The starting design was an antibody Fv modelled against a DUF6979 family protein from Bacillales. All structures and binding effects here are computed estimates that experiments would have to confirm.

Target sequence: MNIYGQVTLMAVQLIETKQVSTPLDARNLAAKNIIISKSSQKKSCPKNAFLGLCEAGLVYGIPRGIYSEKNNAQKKNKEYVIKAVELLRLNLELADDKNALWAAVMNGKDMSHNSQMDVVLALWRKGRILTTV

Starting Fv, numbered sequentially along each chain: VH: EVQLQESGPSLVKPSQTLSLTCSVTGDSITSRYWSWIRKFPGNKLEYMGYIDKDGSTSYHPSLKSRISITRDTSKNQYYLQLNSVTTEDTATYYCARNGSGYWGQGTSVTVSS VL: DIVLTQSPATLSVTPGDSVSLSCRASQSVLAFLHWYQQKSHESPRLLIKYIVLRLSGIPSRFSGSGSGTDFTLSINSVETEDFGMYFCQQTIGKVRTFGGGTKLEIK

The two are predicted to dock like this:
């Protein structure tokens, strides 16, 4: 599991144990504890992926809401992770291959992966993604 | 490296049960999804079904009444059982790991009296 | 059931030609479309998964494109080792199907 998956799991634990109240603060604290480089702590794609899942109400224990500033990059990463969850429900074996999951989300587009699926898969494999309609 | 090997009879009589074994090395059969595929004379491929990580199965609807896919995790093997075969079940049978390039070499099965 | 229709059924070419093989689905398969090659007396070989994702060891002359219901496998500068059968496969649901295949043969 890469470092952004680890950050994501710690962020959820911090919220679950009531040490931090918002997904943004939880993610920032988890990144500070796990990642040495400040620029890597702030990497926007995996951060927006986590917050997008939270905003969509897809993470157990985190209500649907607004947790980040709106911009085009945040909107796109939220769309990617919502699509990733839908595709995982259709084909559970995608959980075994993050490159396959990303290719499926891209649906024929040629775009580089930037750790968004590491976030999704860390939560999915731990049963933390809400699977209701 | 992951390797799959089919084994079983090459000739089965009509109305009998076809039983095949896939032996897997280099991976645990409980960590992935594993399938059976067959190729008919005339180069048609049919996806027969798969067994998932927890032992649950999914089968092609046309085979649902006569197919069974099972496994033995201590032997790292999974099995195909196809009941009440007819000459239309004559095919080359492959085992494969889902979503990957890992396939067995195939085993030719003829259903004939 | 989702039917995959491959065309042409046979494609005769000279090594060095560039070709395109078509696969059409009876309904949307999203990105769940994959390409296999099968040479005589060999197992099927997965070339490309999820429309565009080439497997390790597959030459860059192979590429996939399309979306939804209409998909293409392209081979730039066909080599003698490329002759054989090509199948598309859909895996959007639990019932998975293959196309009827395209035979790529020497002219």
């Amino acid at each position: 599991m890469n470092i952004y998956g680890q950050v994501t799991l710690m962020a959820v634990q911090l919220i679950e144990t009531k040490q931090v109240s918002t997904p943004l603060d939880a993610r920032n604290l988890a990144a500070k504890n796990i990642i040495i480089s400040k620029s890597s702590q702030k990497k926007s794609c995996p951060k927006n992926a986590f917050l997008g899942l939270c905003e969509a109400g897809l993470v157990y224990g985190i209500p649907r809401g607004i947790y980040s500033e709106k911009n085009n990059a945040q909107k796109k990463n939220k769309e990617y992770v919502i699509k990733a969850v839908e595709l995982l429900r259709l084909n559970l074996e995608l959980a075994d291959d993050k490159n396959a999951l990303w290719a499926a989300v891209m649906n024929g587009k040629d775009m580089s992966h930037n750790s968004q699926m590491d976030v999704v898969l860390a939560l999915w494999r731990k049963g933390r993604i809400l699977t209701t309609v | 490296e992951v390797q799959l090997q089919e084994s079983g009879p090459s000739l089965v009589k009509p109305s009998q049960t076809l039983s095949l074994t896939c032996s897997v090395t280099g991976d645990s059969i409980t960590s992935r999804y594993w399938s059976w595929i067959r190729k008919f004379p005339g180069n048609k491929l049919e996806y027969m079904g798969y067994i998932d990580k927890d032992g649950s199965t999914s089968y092609h609807p046309s085979l649902k009444s006569r197919i069974s896919i099972t496994r033995d995790t201590s032997k790292n093997q999974y099995y195909l059982q196809l009941n009440s075969v007819t000459t239309e079940d004559t095919a080359t049978y492959y085992c494969a790991r889902n979503g990957s390039g890992y396939w067995g070499q195939g085993t030719s099965v003829t259903v004939s009296s | 059931d989702i039917v995959l229709t491959q065309s042409p059924a046979t494609l005769s070419v000279t090594p060095g030609d560039s070709v395109s093989l078509s696969c059409r689905a009876s309904q949307s398969v999203l990105a769940f479309l994959h390409w296999y090659q099968q040479k005589s007396h060999e197992s099927p070989r997965l070339l490309i998964k999820y429309i565009v994702l080439r497997l390790s060891g597959i030459p860059s002359r192979f590429s996939g494109s399309g979306s939804g219901t209409d998909f293409t496998l392209s081979i730039n500068s066909v080599e003698t080792e490329d002759f054989g059968m090509y199948f598309c496969q859909q895996t959007i649901g639990k019932v998975r199907t293959f196309g009827g295949g395209t035979k790529l043969e020497i002219k």

The Fv sat on a mostly helical surface. Light F32, Y50 and L53 covered a largely nonpolar patch that included target L87, L90, L94, A100, A103 and A104. Beside it, heavy K53, light K49 and light R96 formed salt bridges with target D96, D97 and E93, respectively.

## Variant 1: heavy R32G/light I92R

Heavy R32 lay against target D96, and light I92 grazed target L90. Once both were changed, the binder was predicted to grip more tightly than the starting design, making this the running best. Neither new residue kept a steady contact, and light T91 lost its backbone hydrogen bond to target N91. The contacts did not explain the gain, and this variant alone could not apportion it.

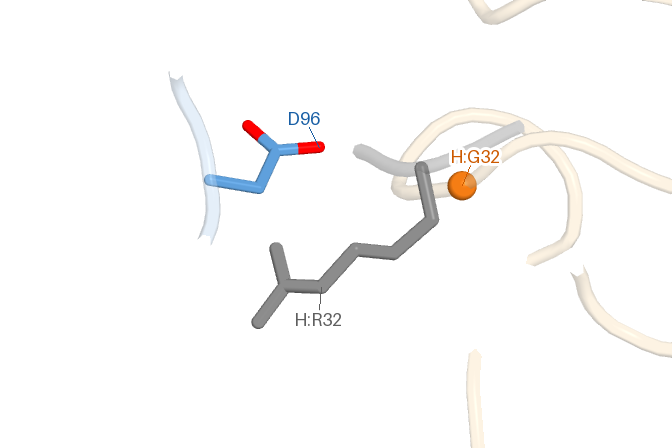
Heavy R32G near target D96, with the old side chain gray, the new one orange and target residues blue. Only one of the repeated predictions is pictured each time, with dashes for its possible hydrogen bonds; a bond that most other predictions lack is treated as absent in the text.

## Variant 2: light A31T/Y50F

Light A31 touched target A104 and N107, while light Y50 covered target L94, A100, A103 and A104. In terms of predicted binding, the pair made the binder far inferior to the running best. No reliable pose emerged. Threonine's branched side chain or the missing tyrosine hydroxyl could have been responsible.

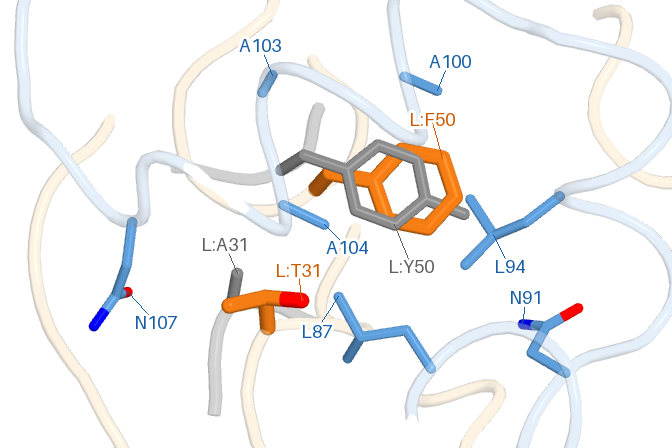
Light A31T/Y50F with target L94, A100, A103, A104 and N107.

## Variant 3: light V52T

Light V52 rested against target G108. Next to the running best, the V52T variant was predicted to bind better, and it was carried forward with the first pair of changes. Threonine kept the same contact. It is shaped like valine but carries a hydroxyl, which may have suited the exposed backbone of this target loop.

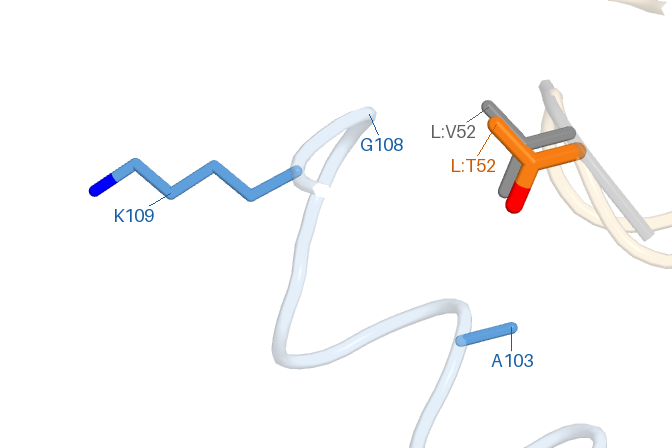
Light V52T with target A103, G108 and K109.

## Variant 4: light A31P

In the running best, light A31 touched target A104 and N107 and also made a backbone hydrogen bond to the latter. As a variant of that design, A31P was a much weaker predicted binder. Proline met target L87 and A104 but lost N107, as did light I51. Light Y50 left target A103, and heavy N98 lost its hydrogen bond to target E93. Proline's rigid ring and missing backbone NH probably disturbed a close fit.

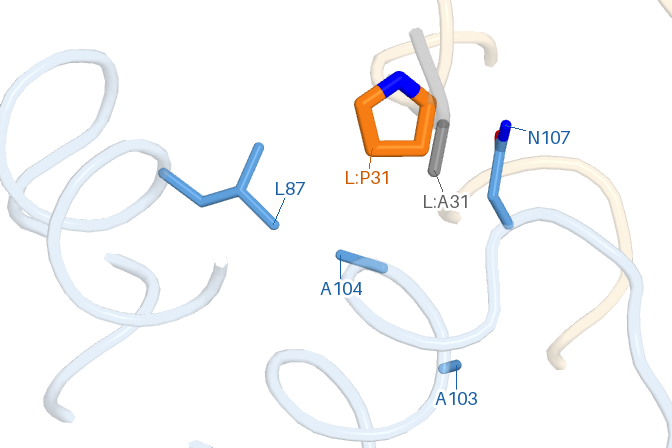
Light A31P with target L87, A103, A104 and N107.

## Variant 5: heavy G32R

Heavy G32 had no lasting target contact, and this change restored the original arginine. After G32R, predicted affinity was lower. Arginine only brushed target D96, without a salt bridge. The reversal supported glycine's contribution to the first gain, perhaps through loop flexibility or reduced crowding.

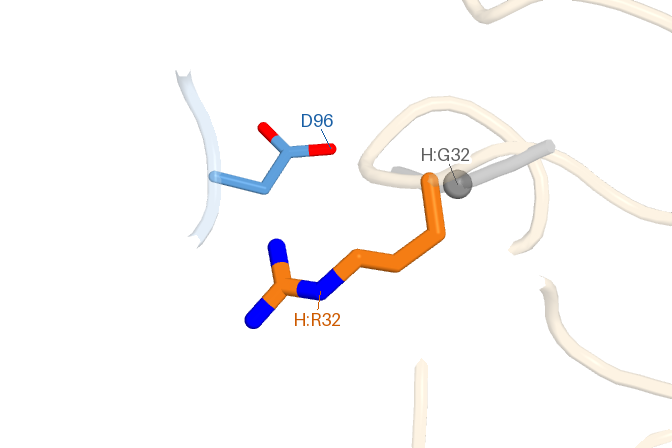
Heavy G32R beside target D96.

## Variant 6: light L53V

Light L53 lay across target N99, A100 and A103. L53V versus the running best: much weaker in the prediction. Valine only just reached target A103, while light Y50 lost that residue and light I51 lost target G108. The shorter side chain apparently could not span this stretch of helix.

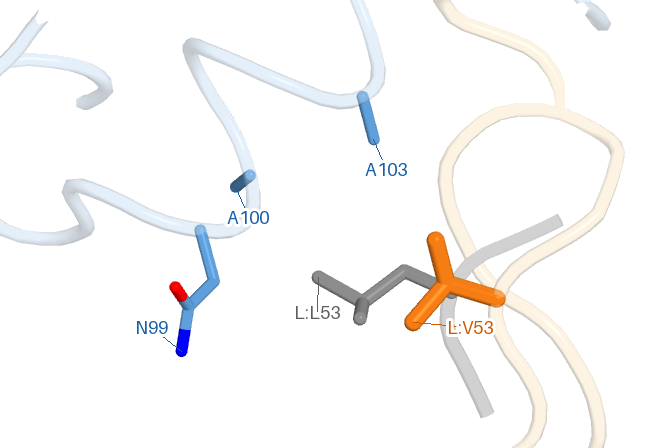
Light L53V with target N99, A100 and A103.

## Variant 7: heavy Y33I/light L53Y

Heavy Y33 touched target L92 and E93, and light L53 covered target N99, A100 and A103. Once both were replaced, the binder was expected to grip far more loosely than the running best. Isoleucine retained tyrosine's partners, but light Y53 missed target A103. Light Y50 and T91 gained contacts with target N91, while heavy N98 lost its hydrogen bond to target E93. Either change could have shifted the fit.

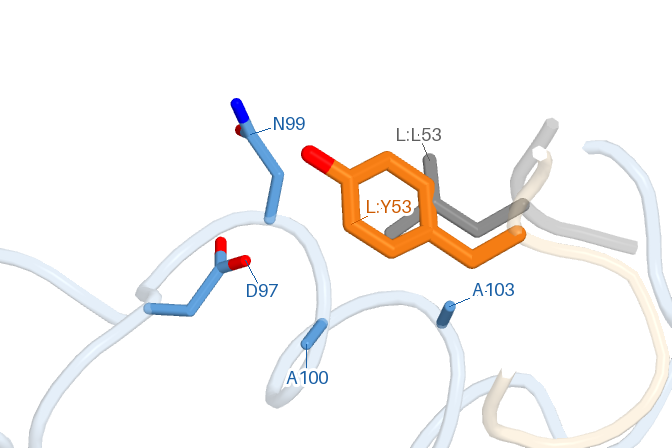
Light L53Y with target D97, N99, A100 and A103.

## Variant 8: heavy K53N

Heavy K53 formed a salt bridge with target D96. For predicted binding, K53N left the binder far inferior to the running best. Asparagine, shorter and neutral, found no steady partner. With no other contact loss seen, the missing charge pair was the likely cause.

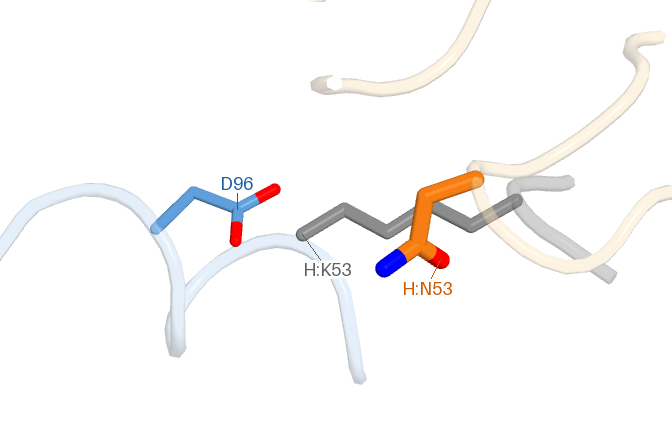
Heavy K53N beside target D96.

## Variant 9: light R96Q

Light R96 was salt-bridged to target E93. Next to the running best, the R96Q variant bound much worse in the model. Glutamine made no lasting contact, and heavy Y33 came away from target L92. A neutral amide apparently could not replace arginine's charge and reach.

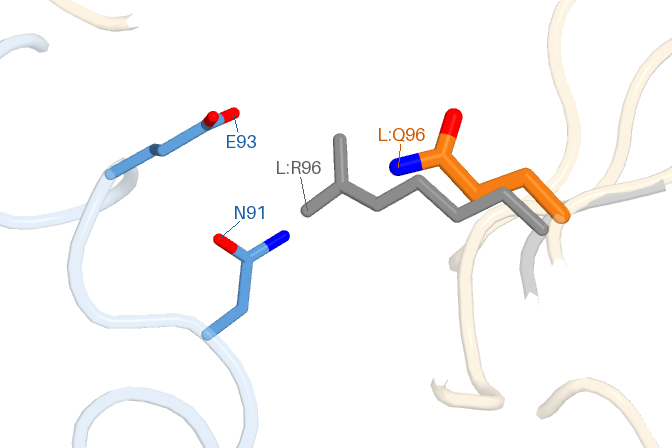
Light R96Q with target N91 and E93.

## Variant 10: light F32W/L53F

Light F32 nestled among target L87, L90, N91 and L94, while light L53 met target N99, A100 and A103. This variant of the running best was predicted to be a much weaker binder. Its placement on the target was uncertain. Both side chains grew, so crowding at either site was plausible.

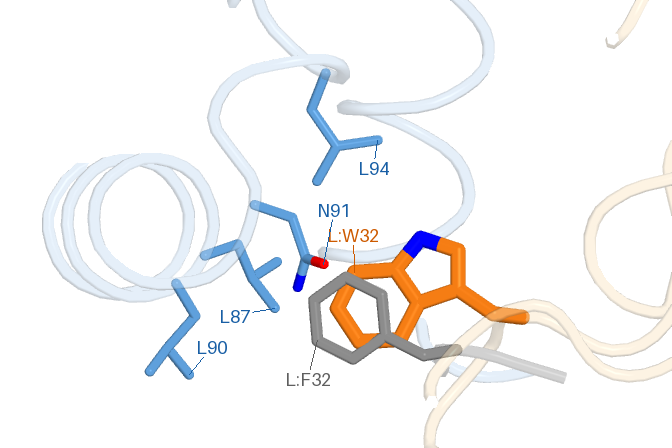
Light F32W with target L87, L90, N91 and L94.

## Variant 11: light L30E/I51A

Light L30 skimmed target K83, L87, L90 and N107, and light I51 touched target N107 and G108. After L30E/I51A, computed affinity was far lower. Glutamate gained a salt bridge to target K83 and leaned on target L87, and light CDR3 gained contacts with target L90 and N91. However, light A51 lost touch with the target, and light A31, Y50 and T52 lost target N107, A103 and G108, respectively. Those losses may have outweighed the gains, though neither change was tested alone.

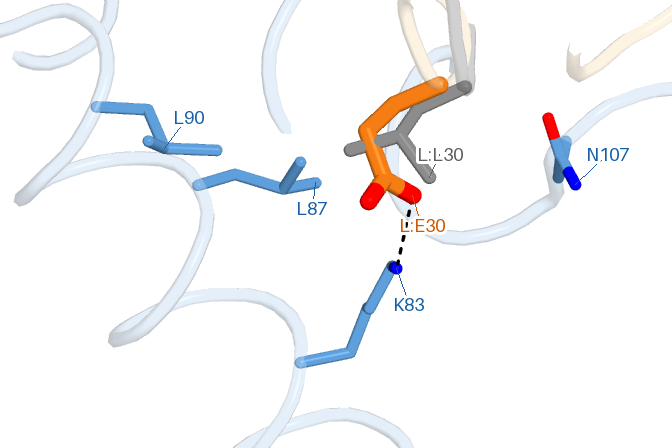
Light L30E with target K83, L87, L90 and N107.

## Variant 12: light V29I/A31P

Light V29 had no steady target contact, whereas light A31 touched target A104 and hydrogen-bonded to target N107. V29I/A31P versus the running best: predicted to be much weaker. Isoleucine added no contact, and proline again traded target N107 for L87. Light T91 and G93 gained hydrogen bonds to target N91 and L90, but light I51 left the target loop. Proline had been very costly alone, so it probably dominated here.

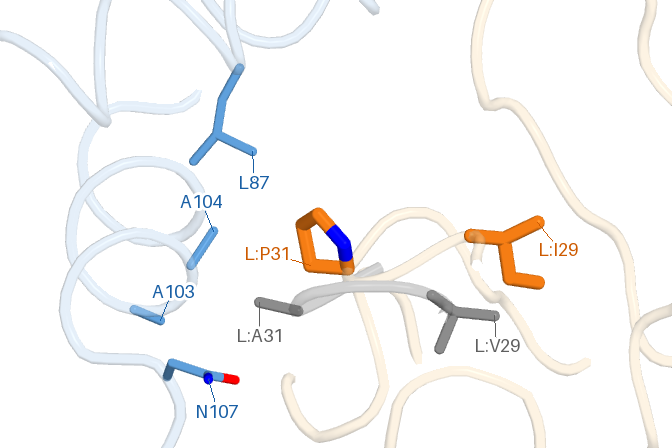
Light V29I/A31P with target L87, A103, A104 and N107.

## Variant 13: light A31P/T91V

Light A31 met target A104 and N107, and light T91 only grazed target N91. With A31P/T91V made, the modelled grip was far looser than that of the running best. Light V91 formed a backbone hydrogen bond to target N91, and light R92 and G93 engaged target L90. Contacts with target N107 and G108 were again lost, suggesting that gains in light CDR3 could not offset the proline.

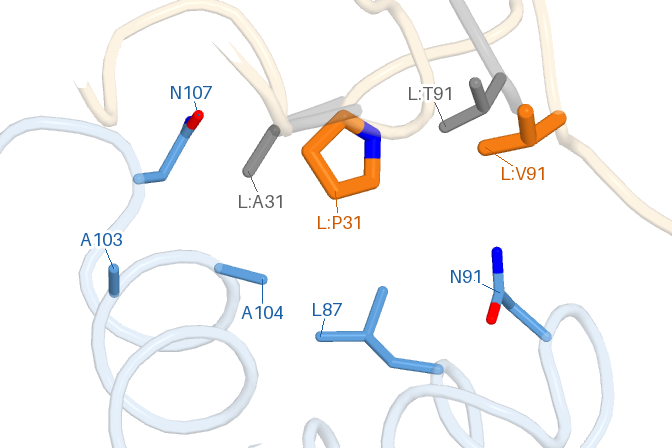
Light A31P/T91V with target L87, N91, A103, A104 and N107.

## Variant 14: light A31D

Light A31 sat against target A104, close enough to target N107 for its backbone hydrogen bond. In predicted binding, A31D made the binder far inferior to the running best. The variant had no dependable pose. Aspartate probably brought too much bulk and an unpaired charge to a snug site, consistent with the poor showing of every larger residue tried there.

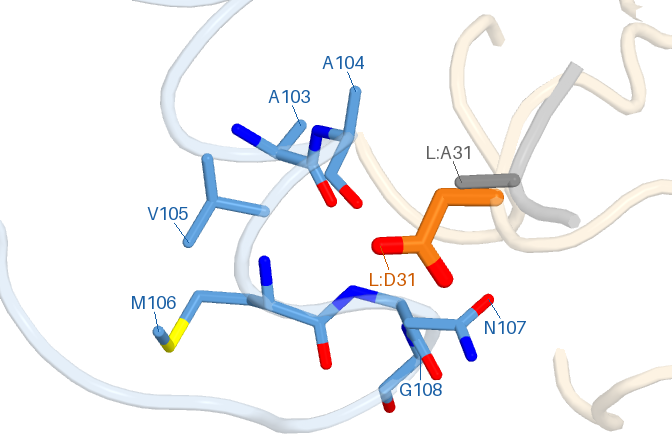
Light A31D, laid onto the earlier design's pose, with target A103 through G108.

## Variant 15: light Y50M

Light Y50 spread over target L94, A100, A103 and A104. Next to the running best, the Y50M variant was computed to bind worse. Methionine kept all those partners, and light K49 gained target A100, so lost contacts did not explain the drop. A flexible chain may have covered the patch less well than tyrosine's flat ring.

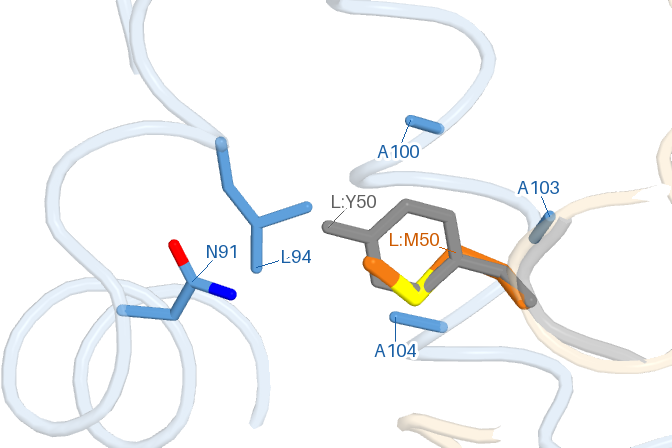
Light Y50M with target N91, L94, A100, A103 and A104.

## Variant 16: heavy Y33F/light Y50L

Heavy Y33 met target L92 and E93, and light Y50 covered target L94, A100, A103 and A104. As a variant of the running best, the pair gave a much weaker predicted binder. Phenylalanine kept its partners, but light L50 lost target L94 and A104. Light I51 and L53 also shed contacts, although light CDR3 gained hydrogen bonds. Leucine's poorer coverage was the likelier cause, but the missing hydroxyl at heavy 33 may have contributed.

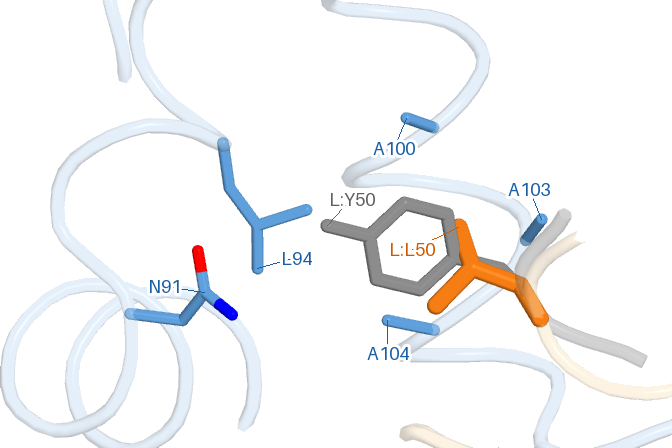
Light Y50L with target N91, L94, A100, A103 and A104.

## Variant 17: light L30A

Light L30 made glancing contact with target K83, L87, L90 and N107. After L30A, expected affinity was lower. Alanine only brushed target N107, and heavy Y33 lost target L92. Even loose coverage by leucine seemed to help.

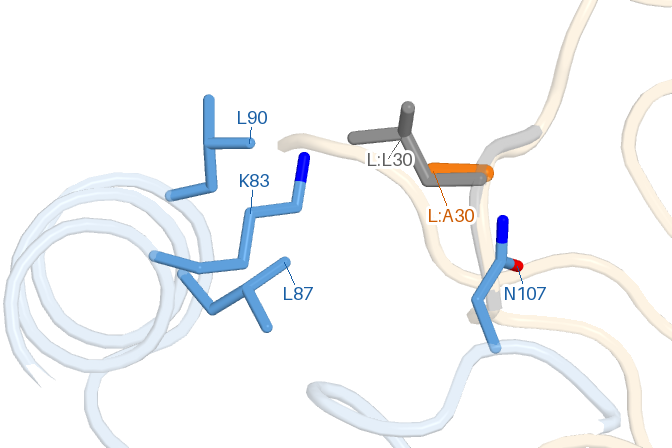
Light L30A with target K83, L87, L90 and N107.

## What the target wants

The best design overall was variant 3, carrying heavy R32G and light I92R/V52T. It was predicted to bind far better than the start, with a confidently modelled interface.

Final Fv: VH: EVQLQESGPSLVKPSQTLSLTCSVTGDSITSGYWSWIRKFPGNKLEYMGYIDKDGSTSYHPSLKSRISITRDTSKNQYYLQLNSVTTEDTATYYCARNGSGYWGQGTSVTVSS VL: DIVLTQSPATLSVTPGDSVSLSCRASQSVLAFLHWYQQKSHESPRLLIKYITLRLSGIPSRFSGSGSGTDFTLSINSVETEDFGMYFCQQTRGKVRTFGGGTKLEIK

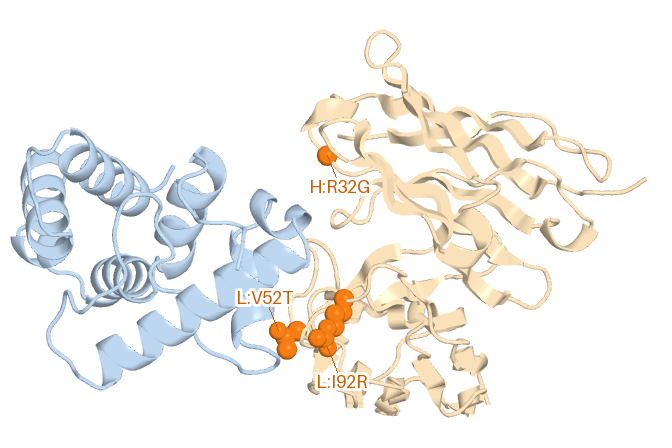
The final complex, with the target pale blue, the binder pale orange and side chains differing from the start as orange spheres.

The predictions favored long, positive side chains at heavy K53 and light R96, facing target D96 and E93. Heavy Y33 and N98 also engaged target E93, and light K49, never varied, paired with target D97.

On the nonpolar patch, they favored tyrosine at light 50, leucine at light 30 and 53, and a small alanine at light 31, with its backbone bonded to target N107. Light F32 and I51 completed the fit, though they were changed only in pairs. At the edges, glycine was preferred at heavy 32 and threonine at light 52. The separate effect of light I92R remained unknown.

The predictions argued against neutralizing the tested salt bridges, putting proline or aspartate at light 31, or shortening the side chains over the helices. New contacts around target L90 and N91 did not rescue variants that loosened the fit from target A103 to G108.